# Mutations in a minibinder against a mycobacterial nucleic acid-binding protein

The target was a nucleic acid-binding protein from *Mycobacterium*.

Target sequence: MTTCPVRAALHARVPELAHDLIEIVAVARDPGRRAKVAVRARIPGVNPVGACIGWGGLRIGDVEKRLHGERVSIVAYDPDPATYVTSAIAVPSATAHITDPTHHEIRVCVDAGDYPRALGKCGHNLRLAGELTHFHIQLQANTDPAPTPDTASPQLVAAH

Starting binder sequence: SSKTEEELRKKAIQTVKIVLAKYLKNEKDLENFSDESLEKIFKKASDESDELFEEEYGNFDDQIDYKELDEIEDKIFEKALEKYVKEFLKRQKQ

Here is the predicted structure of the unmutated complex.
């Protein structure tokens, strides 16, 4: 019998899941290391992400302890794929444009400084976001040239 | 899938190029570095950041905020990338 332990841990700790006020739409995992979980409300007035996280992260912390330290990121599902994918990437500069709706291909653009975070170490963030959303994600950075060090303003550095 | 793995490899290389560009006077110099060398930098940074995060996370018990863990993990990874990029550039000058 194969049961998803992330789903089980969330159902055990999050009453809104037990009462069907919110639902888990999808799960993507690197077992033992991290997971992304997409949630949505079944009724208006419920914040599905907040319900899973709890005050000060108390609920999600208990879920992670039940999973022996596997970290769990809660993602807001959205029926608009561009919104859903940018939420799964979880990088503020991210914008998304569907490039092939038939084959579920999408381009995500981020500021260059955010590119490492969008990919994540070992590529985990982008891979799990793709698995969670069932989109093939092409990550791109803004390519504007950076100023050379010789033109950097000392006043901007000193303004700290 | 092997297509997905190849695409992740290309993105890992792009990540290292973005960080390298901070330290190069001429971005055309990026063309002088093999994709294999850049991929090794990404792998070393990823592996080191995992080790360092595990050491710090084990020492934080239940005291750290859930949001702070994500920021710490991101900073450790970015710092490891900077370290290995700088080490790589030192070897190129020798």
């Amino acid at each position: 019998m194969t049961t998803c332990p992330v789903r089980a841990a969330l159902h055990a700790r999050v009453p809104e899941l037990a009462h069907d006020l919110i639902e888990i739409v999808a799960v993507a995992r690197d077992p033992g290391r991290r997971a992304k979980v997409a949630v949505r409300a079944r009724i208006p007035g419920v914040n599905p992400v907040g319900a899973c996280i709890g005050w000060g992260g108390l609920r999600i912390g208990d879920v992670e302890k039940r999973l022996h330290g596997e970290r769990v990121s809660i993602v807001a599902y959205d029926p608009d794929p561009a919104t859903y994918v940018t939420s799964a990437i979880a990088v503020p500069s991210a914008t998304a444009h569907i490039t092939d709706p038939t084959h579920h291909e999408i381009r995500v653009c981020v500021d260059a400084g955010d590119y490492p975070r969008a990919l994540g170490k070992c590529g985990h963030n982008l891979r799990l976001a793709g698995e969670l959303t069932h989109f093939h994600i092409q990550l791109q950075a803004n390519t504007d040239p950076a100023p050379t060090p010789d033109t950097a303003s000392p006043q901007l550095v000193a303004a700290h | 899938s092997s297509k997905t793995e190849e695409e992740l490899r290309k993105k890992a290389i792009q990540t290292v190029k973005i960080v390298l560009a901070k330290y190069l006077k001429n971005e055309k110099d990026l063309e002088n570095f093999s994709d294999e060398s850049l991929e090794k930098i990404f792998k070393k940074a990823s592996d080191e950041s995992d080790e360092l995060f595990e050491e710090e996370y084990g020492n934080f018990d239940d005291q750290i905020d859930y949001k702070e863990l994500d920021e710490i993990e991101d900073k450790i990874f970015e710092k490891a990338l900077e370290k290995y990029v700088k080490e790589f550039l030192k070897r190129q000058k020798q």

All structures and outcomes below were computed by structure prediction, and none was confirmed by experiment.

## Round 1: Tyr66His

With the starting design as the template, Tyr66 in the binder's fourth helix was changed to histidine. The tyrosine had rested against target Ile60 and hydrogen-bonded to the backbone of target Val72. The mutation was predicted to impair binding and was discarded. His66 kept both interactions, also touched Val72 and added a hydrogen bond to target Glu64, so the contacts alone did not explain the loss. A smaller, more polar ring may have covered this hydrophobic patch less well.

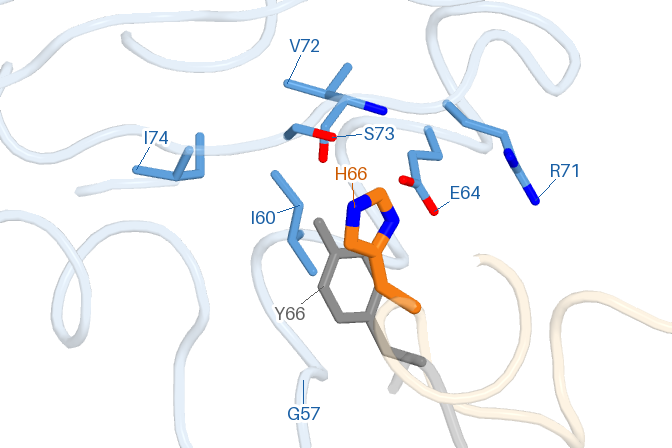
Tyr66His near target Ile60, Glu64 and Val72, with the old side chain in gray, the new one in orange and target residues in blue. Throughout, dashed lines are the polar contacts of just the one model drawn; the discussion ignores those that don't recur across predictions.

## Round 2: Ile18Ser/Phe77Tyr

Ile18, in the first helix, lay against target Ala112 and Tyr115, while Phe77, in the fourth, covered target Pro116, Gly120 and Lys121. Replacing them with serine and tyrosine made the modelled interaction much weaker, and the binder could no longer be placed reliably. Both mutations brought a hydroxyl to a largely nonpolar contact, where shedding its water would be costly. Either could have been responsible.

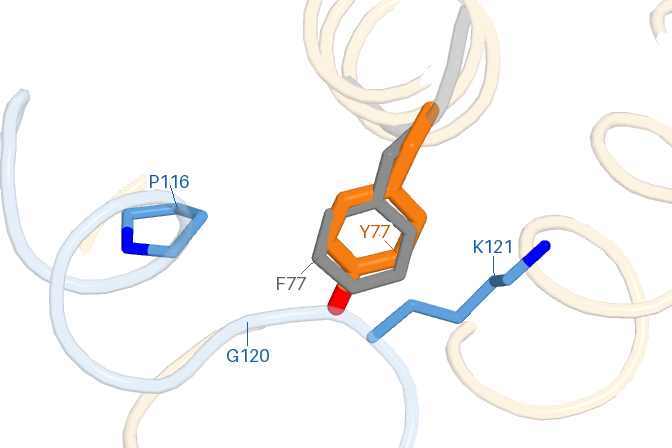
Phe77Tyr beside target Pro116, Gly120 and Lys121.

## Round 3: Asp74Glu

Asp74, in the fourth helix, sat against target Arg117 and formed a salt bridge with it. Lengthening it to glutamate was expected to hurt binding severely. No dependable arrangement of the complex emerged. Since the charge was unchanged, the position probably depended on geometry, with the shorter aspartate holding its carboxylate at a suitable distance from the arginine.

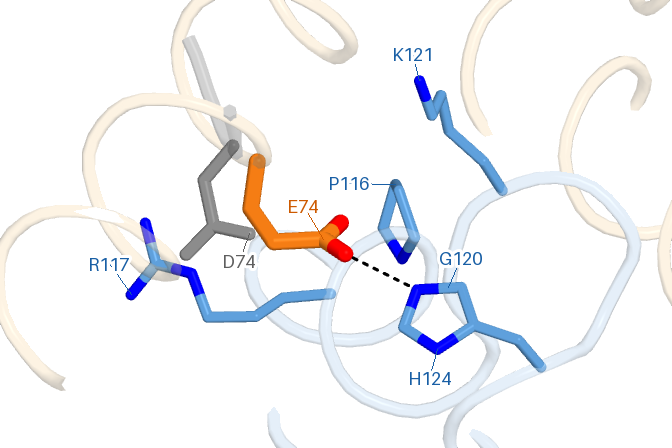
Asp74Glu with target Pro116, Arg117 and Lys121.

## Round 4: Asp50His/Phe53Leu

Both mutations fell in the third helix, where Asp50 formed salt bridges with target Arg33 and Lys121 and Phe53 leaned on target Arg71. Together they were predicted to impair binding greatly, leaving the binder's position uncertain. Histidine put a bulkier, mostly neutral ring among basic residues, and leucine removed an aromatic face suited to lying against arginine. Their effects could not be separated.

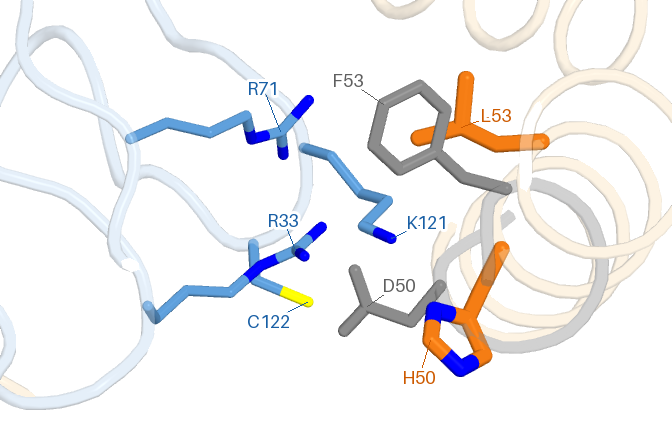
Asp50His/Phe53Leu near target Arg33, Arg71 and Lys121.

## Round 5: Leu8Trp/Ile18Val

In the first helix, Leu8 only grazed target Leu119, Gly123 and Arg127, whereas Ile18 lay against target Ala112 and Tyr115. With tryptophan and valine in their places, the modelled interaction became far weaker and had no well-defined geometry. The large indole may have crowded a narrow gap, or the shorter valine may have loosened the contact with Tyr115.

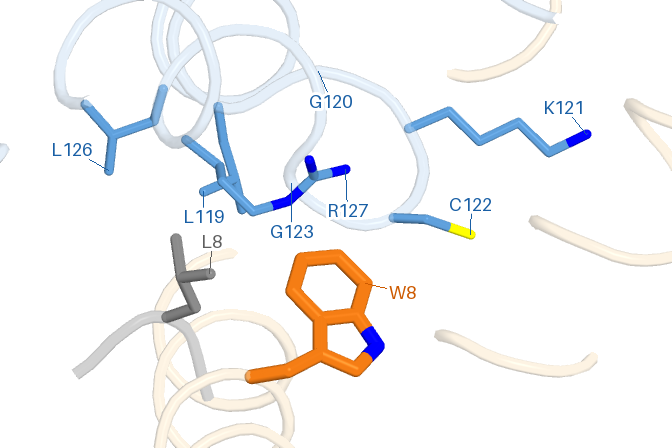
Leu8Trp facing target Leu119, Gly123 and Arg127.

## Round 6: Tyr66Ser

Tyr66, the binder's contact with target Ile60 and the Val72 backbone, was shortened to serine. This mutation was expected to hurt binding. Ser66 hydrogen-bonded to target Glu64 and touched target Arg71, but reached neither of the tyrosine's partners, and binder Asp50 lost its salt bridge to target Arg33. As with histidine, a bond to Glu64 apparently did not make up for losing the large tyrosine ring.

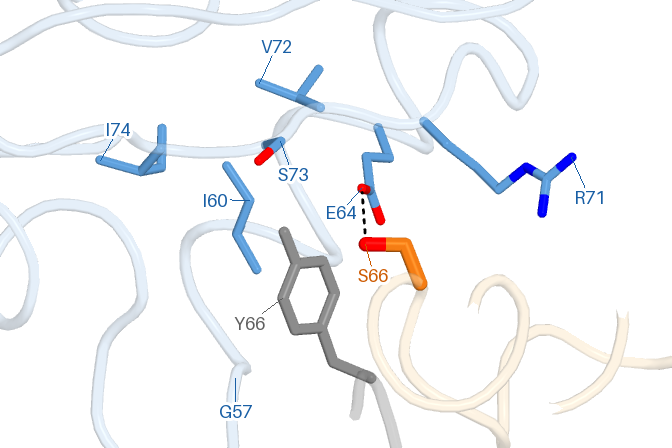
Tyr66Ser among target Ile60, Glu64, Arg71 and Val72.

## Round 7: Glu7Asp/Leu81Pro

Glu7, in the first helix, lay against target His136 and hydrogen-bonded to it, and Leu81, in the fourth, touched target Pro116. Substituting aspartate and proline was predicted to impair binding severely. The complex was too uncertain for new contacts to be assigned. Proline lacks the amide hydrogen that a helix needs and may have distorted the fourth helix, although the reduced reach of aspartate could also have mattered.

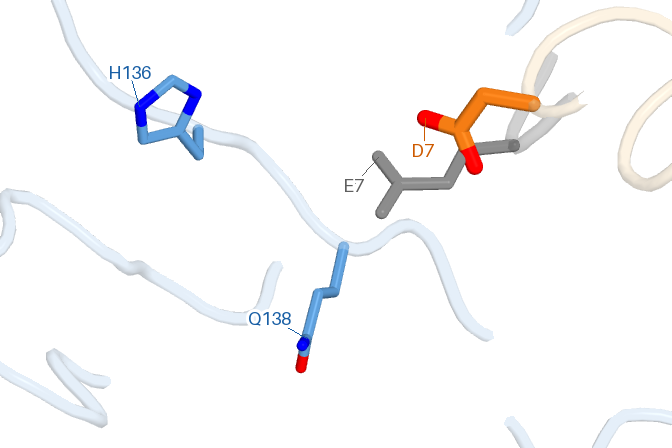
Glu7Asp beside target His136 and Gln138.

## Round 8: Glu73Tyr

Glu73, in the fourth helix, formed salt bridges with target Arg34, Arg71 and Lys121. When it became tyrosine, the modelled interaction grew much weaker, and the binder found no settled position. A neutral, bulky ring was probably a poor substitute for a carboxylate at the centre of this positive cluster.

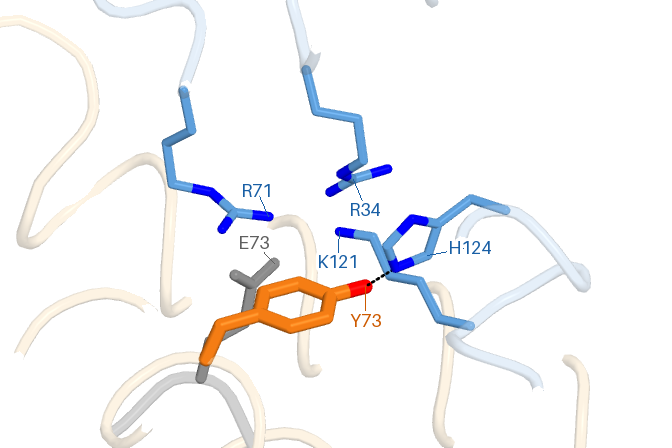
Glu73Tyr with target Arg34, Arg71 and Lys121.

## Round 9: Phe77Lys

Binder Phe77, whose ring covered target Pro116, Gly120 and Lys121, was changed to lysine, this time with no accompanying mutation. A large loss of binding was predicted, without a reliable structure for the complex. Glycine leaves the target's backbone exposed, offering a surface well suited to a flat ring. Lysine probably covered it poorly while bringing positive charge close to Lys121.

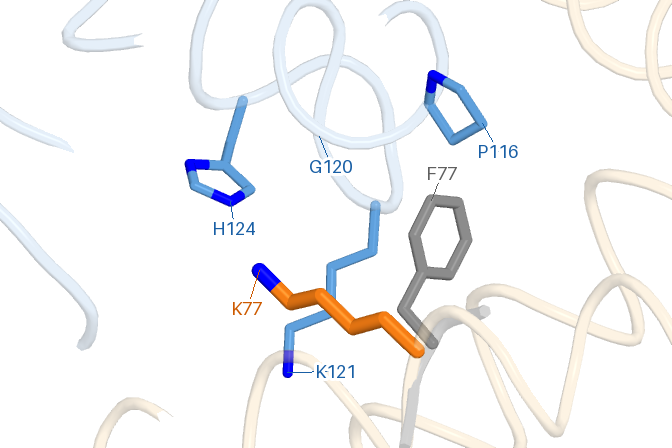
Phe77Lys, superposed on the template's pose, near target Pro116, Gly120 and Lys121.

## Round 10: Leu8Phe/Ala12Thr

These first-helix residues made only glancing contact, Leu8 with target Leu119, Gly123 and Arg127, and Ala12 with Leu119. Enlarging them to phenylalanine and threonine was expected to hurt binding badly. The binder's placement became unreliable. Together with round 5, this suggested little spare room near Leu119, though position 8 was never mutated alone, and β-branched threonine is also less favorable in a helix than alanine.

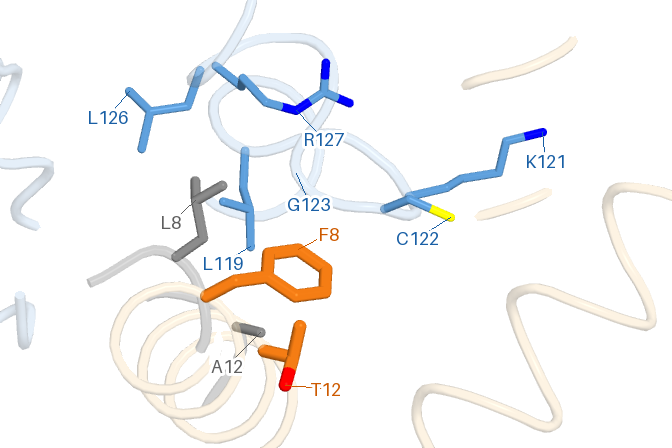
Leu8Phe/Ala12Thr opposite target Leu119, Gly123 and Arg127.

## Round 11: Ser46Asn

Ser46, in the third helix, sat against target Lys121 and hydrogen-bonded to the backbone of target Cys122. Asparagine at this position made the modelled interaction far weaker, and no trustworthy binding mode remained. Although an amide can also form hydrogen bonds, it was probably too large for a site where the binder's helix closely approached the target's loop.

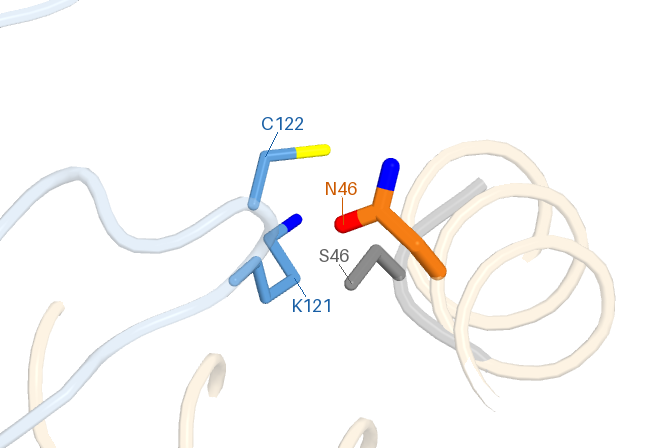
Ser46Asn against target Lys121 and Cys122.

## Round 12: Lys11Tyr

Lys11, in the first helix, stretched across target Leu119, Leu126 and Leu139. Its replacement by tyrosine was predicted to improve binding greatly, and the variant became the template. Tyr11 kept the leucine contacts, reached target Gln138 and hydrogen-bonded to the backbone of Leu139. Elsewhere, binder Glu71 gained a salt bridge to target Arg117. The ring probably suited the leucine patch better than a flexible, charged chain, while its hydroxyl found a polar partner on the target's strand.

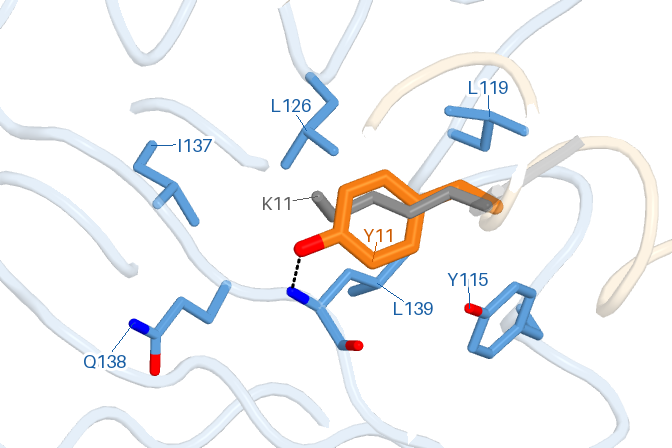
Lys11Tyr among target Leu119, Leu126, Gln138 and Leu139.

## Round 13: Asp50Asn/Glu71Ser

Two binder acids were neutralized in the new template: Asp50, which paired with target Arg33 and Lys121, and Glu71, which paired with target Arg117. Predicted binding was essentially unchanged, and the template was retained. Asn50 stayed against Lys121 through a hydrogen bond, Ser71 made no lasting contact, and binder Leu69 came to rest on target Arg71. The lost salt bridges thus seemed dispensable, unless the new contacts offset them. The result in round 4 was therefore unlikely to reflect lost charge alone.

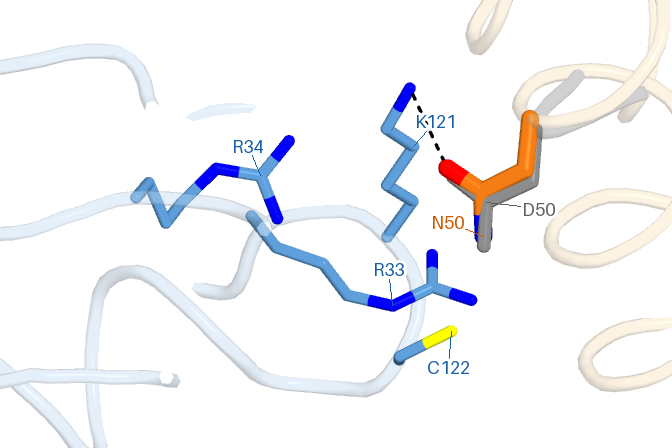
Asp50Asn near target Arg33, Arg34 and Lys121.

## Round 14: Glu73Arg

This mutation reversed the charge of binder Glu73, the salt-bridge partner of target Arg34, Arg71 and Lys121. It was expected to hurt binding greatly, and the complex could not be modelled with confidence. The basic cluster would be likely to repel an arginine. Because neutral tyrosine had also fared badly, loss of the carboxylate was the simplest explanation for both results.

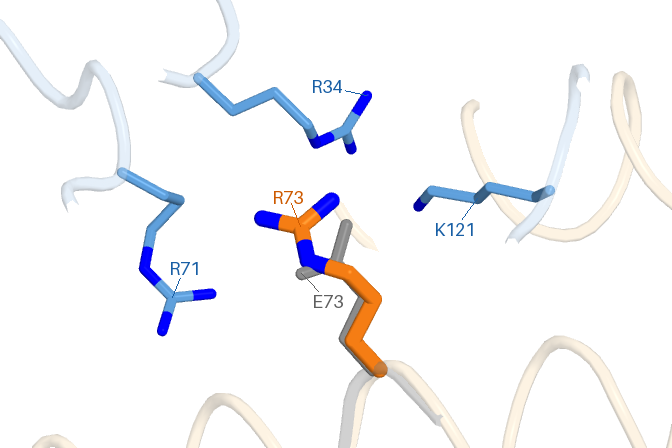
Glu73Arg, overlaid on the template's pose, with target Arg34, Arg71 and Lys121.

## Round 15: Glu7Asp/Lys10Phe

Glu7, the partner of target His136, was again shortened to aspartate, now alongside phenylalanine in place of Lys10, a first-helix residue with no persistent target contact. The modelled interaction got much weaker. Asp7 kept the hydrogen bond to His136 but no longer lay against it, Phe10 found no stable partner, and the salt bridge between binder Glu71 and target Arg117 disappeared. These modest changes did not readily explain so large a loss. Both variants containing Asp7 fared badly, but neither isolated it.

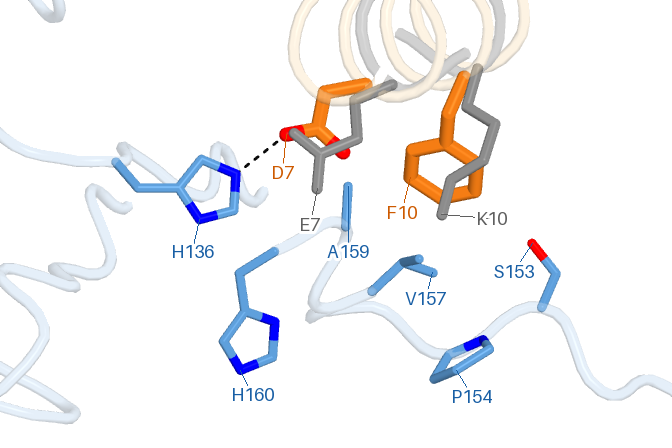
Glu7Asp/Lys10Phe with target His136, Pro154, Val157 and His160.

## Round 16: Asp50Glu/Asp70Asn

Binder Asp50 formed salt bridges with target Arg33 and Lys121, and Asp70, in the fourth helix, formed one with target Arg71. Changing them to glutamate and asparagine was expected to help binding, and both mutations were carried into the template. Glu50 kept its partners and also reached target Arg34. Asn70 held Arg71 through a hydrogen bond, and binder Leu69 settled against the same arginine. The longer acid may have fitted the basic cluster better, while neutralizing position 70 may have eased repulsion among the binder's own acids. Neither could be credited individually.

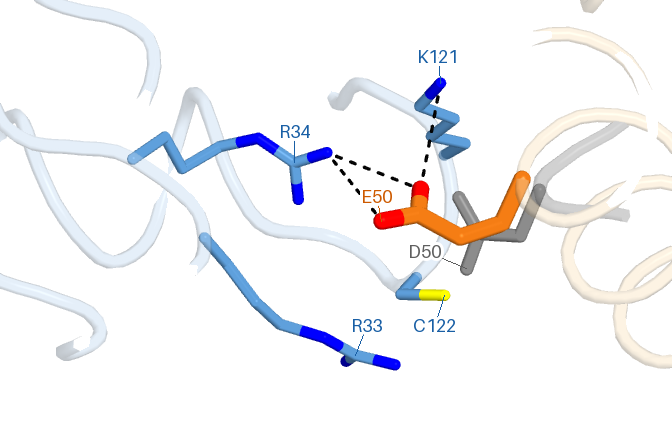
Asp50Glu facing target Arg33, Arg34 and Lys121.

## Round 17: Val19Lys/Glu71Trp

Val19, in the first helix, had no regular contact with the target, while binder Glu71 paired with target Arg117. Introducing lysine and tryptophan was predicted to impair binding severely and left the docking ambiguous. Since the Glu71 salt bridge had been lost without net harm in round 13, more plausible causes were the bulk of tryptophan or a disturbance of the binder's own fold by Lys19.

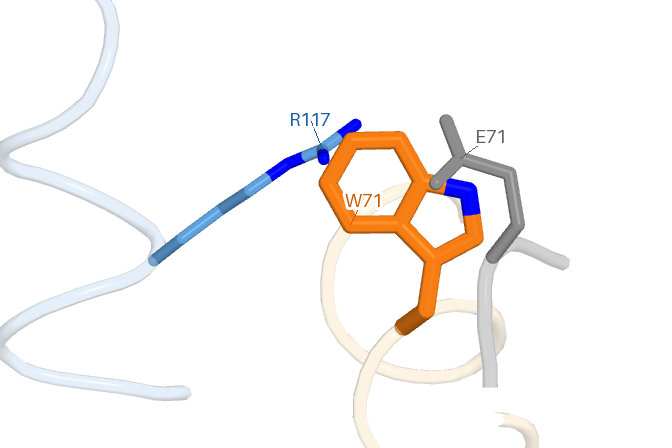
Glu71Trp, placed on the template's pose, beside target Arg117.

## Round 18: Asp62Glu/Glu78Lys

Asp62, in a binder loop, formed a salt bridge with target Lys65, and Glu78, in the fourth helix, lay against target Arg117 and formed another. With glutamate and lysine substituted, the modelled interaction was far weaker, and no reliable complex was obtained. Repulsion between Lys78 and Arg117 was a likely cause, although lengthening an acid had been costly at position 74 and might have been so at 62.

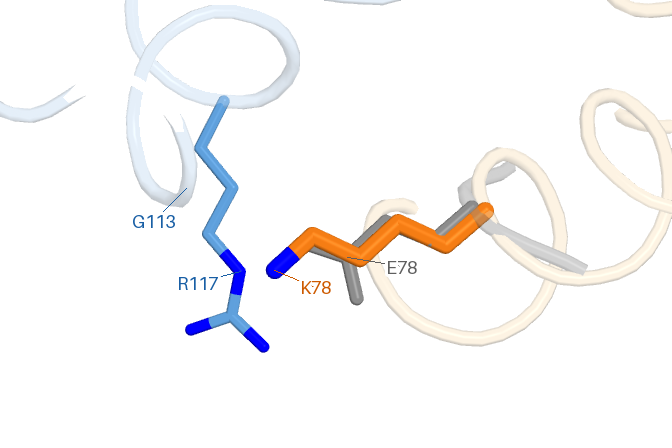
Glu78Lys, superposed on the template's pose, near target Gly113 and Arg117.

## The final design

The best design was the template from round 16, carrying Lys11Tyr/Asp50Glu/Asp70Asn. Its interface was modelled with confidence, and it was predicted to bind much more strongly than the starting design.

Final binder sequence: SSKTEEELRKYAIQTVKIVLAKYLKNEKDLENFSDESLEKIFKKASDESEELFEEEYGNFDDQIDYKELNEIEDKIFEKALEKYVKEFLKRQKQ

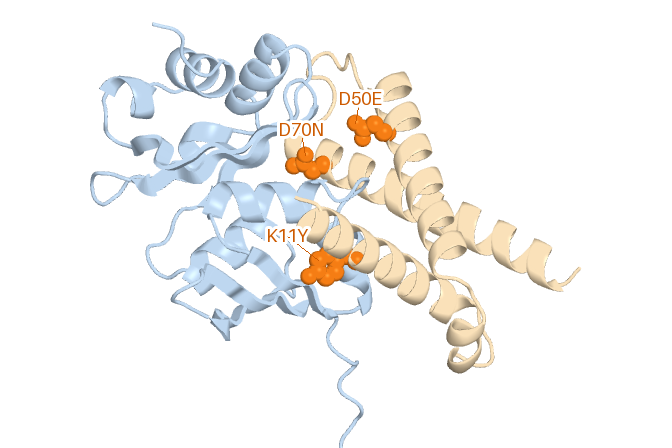
The final complex, with the target in pale blue, the binder in pale orange and the side chains that differ from the start as orange spheres.

## What the predictions favored

The predictions favored ring-bearing side chains on the target's hydrophobic surfaces: binder Tyr11 on the patch formed by Leu119, Leu126 and Leu139, Tyr66 on Ile60, and Phe77 over Pro116 and Gly120. Both tyrosines also hydrogen-bonded to the target's backbone. Binder Ile18, Phe53 and Leu81 added nonpolar contact, and Glu7 engaged target His136, though these were only mutated in pairs.

The target's basic residues called for well-placed acids, above all binder Glu73 among Arg34, Arg71 and Lys121, and the short Asp74 at Arg117, with Glu78 probably supporting it. Charge appeared less critical at binder positions 50, 70 and 71, where the best combination found was glutamate, asparagine and glutamate. Position 46 favored the small serine against the backbone of target Cys122.

The changes to avoid, on these predictions, were positive charge facing the basic residues, smaller polar replacements for Tyr66, and added length at positions 46 and 74. Extra bulk at positions 8 and 12 and proline in the fourth helix also appeared unfavorable, on the less direct evidence of paired mutations.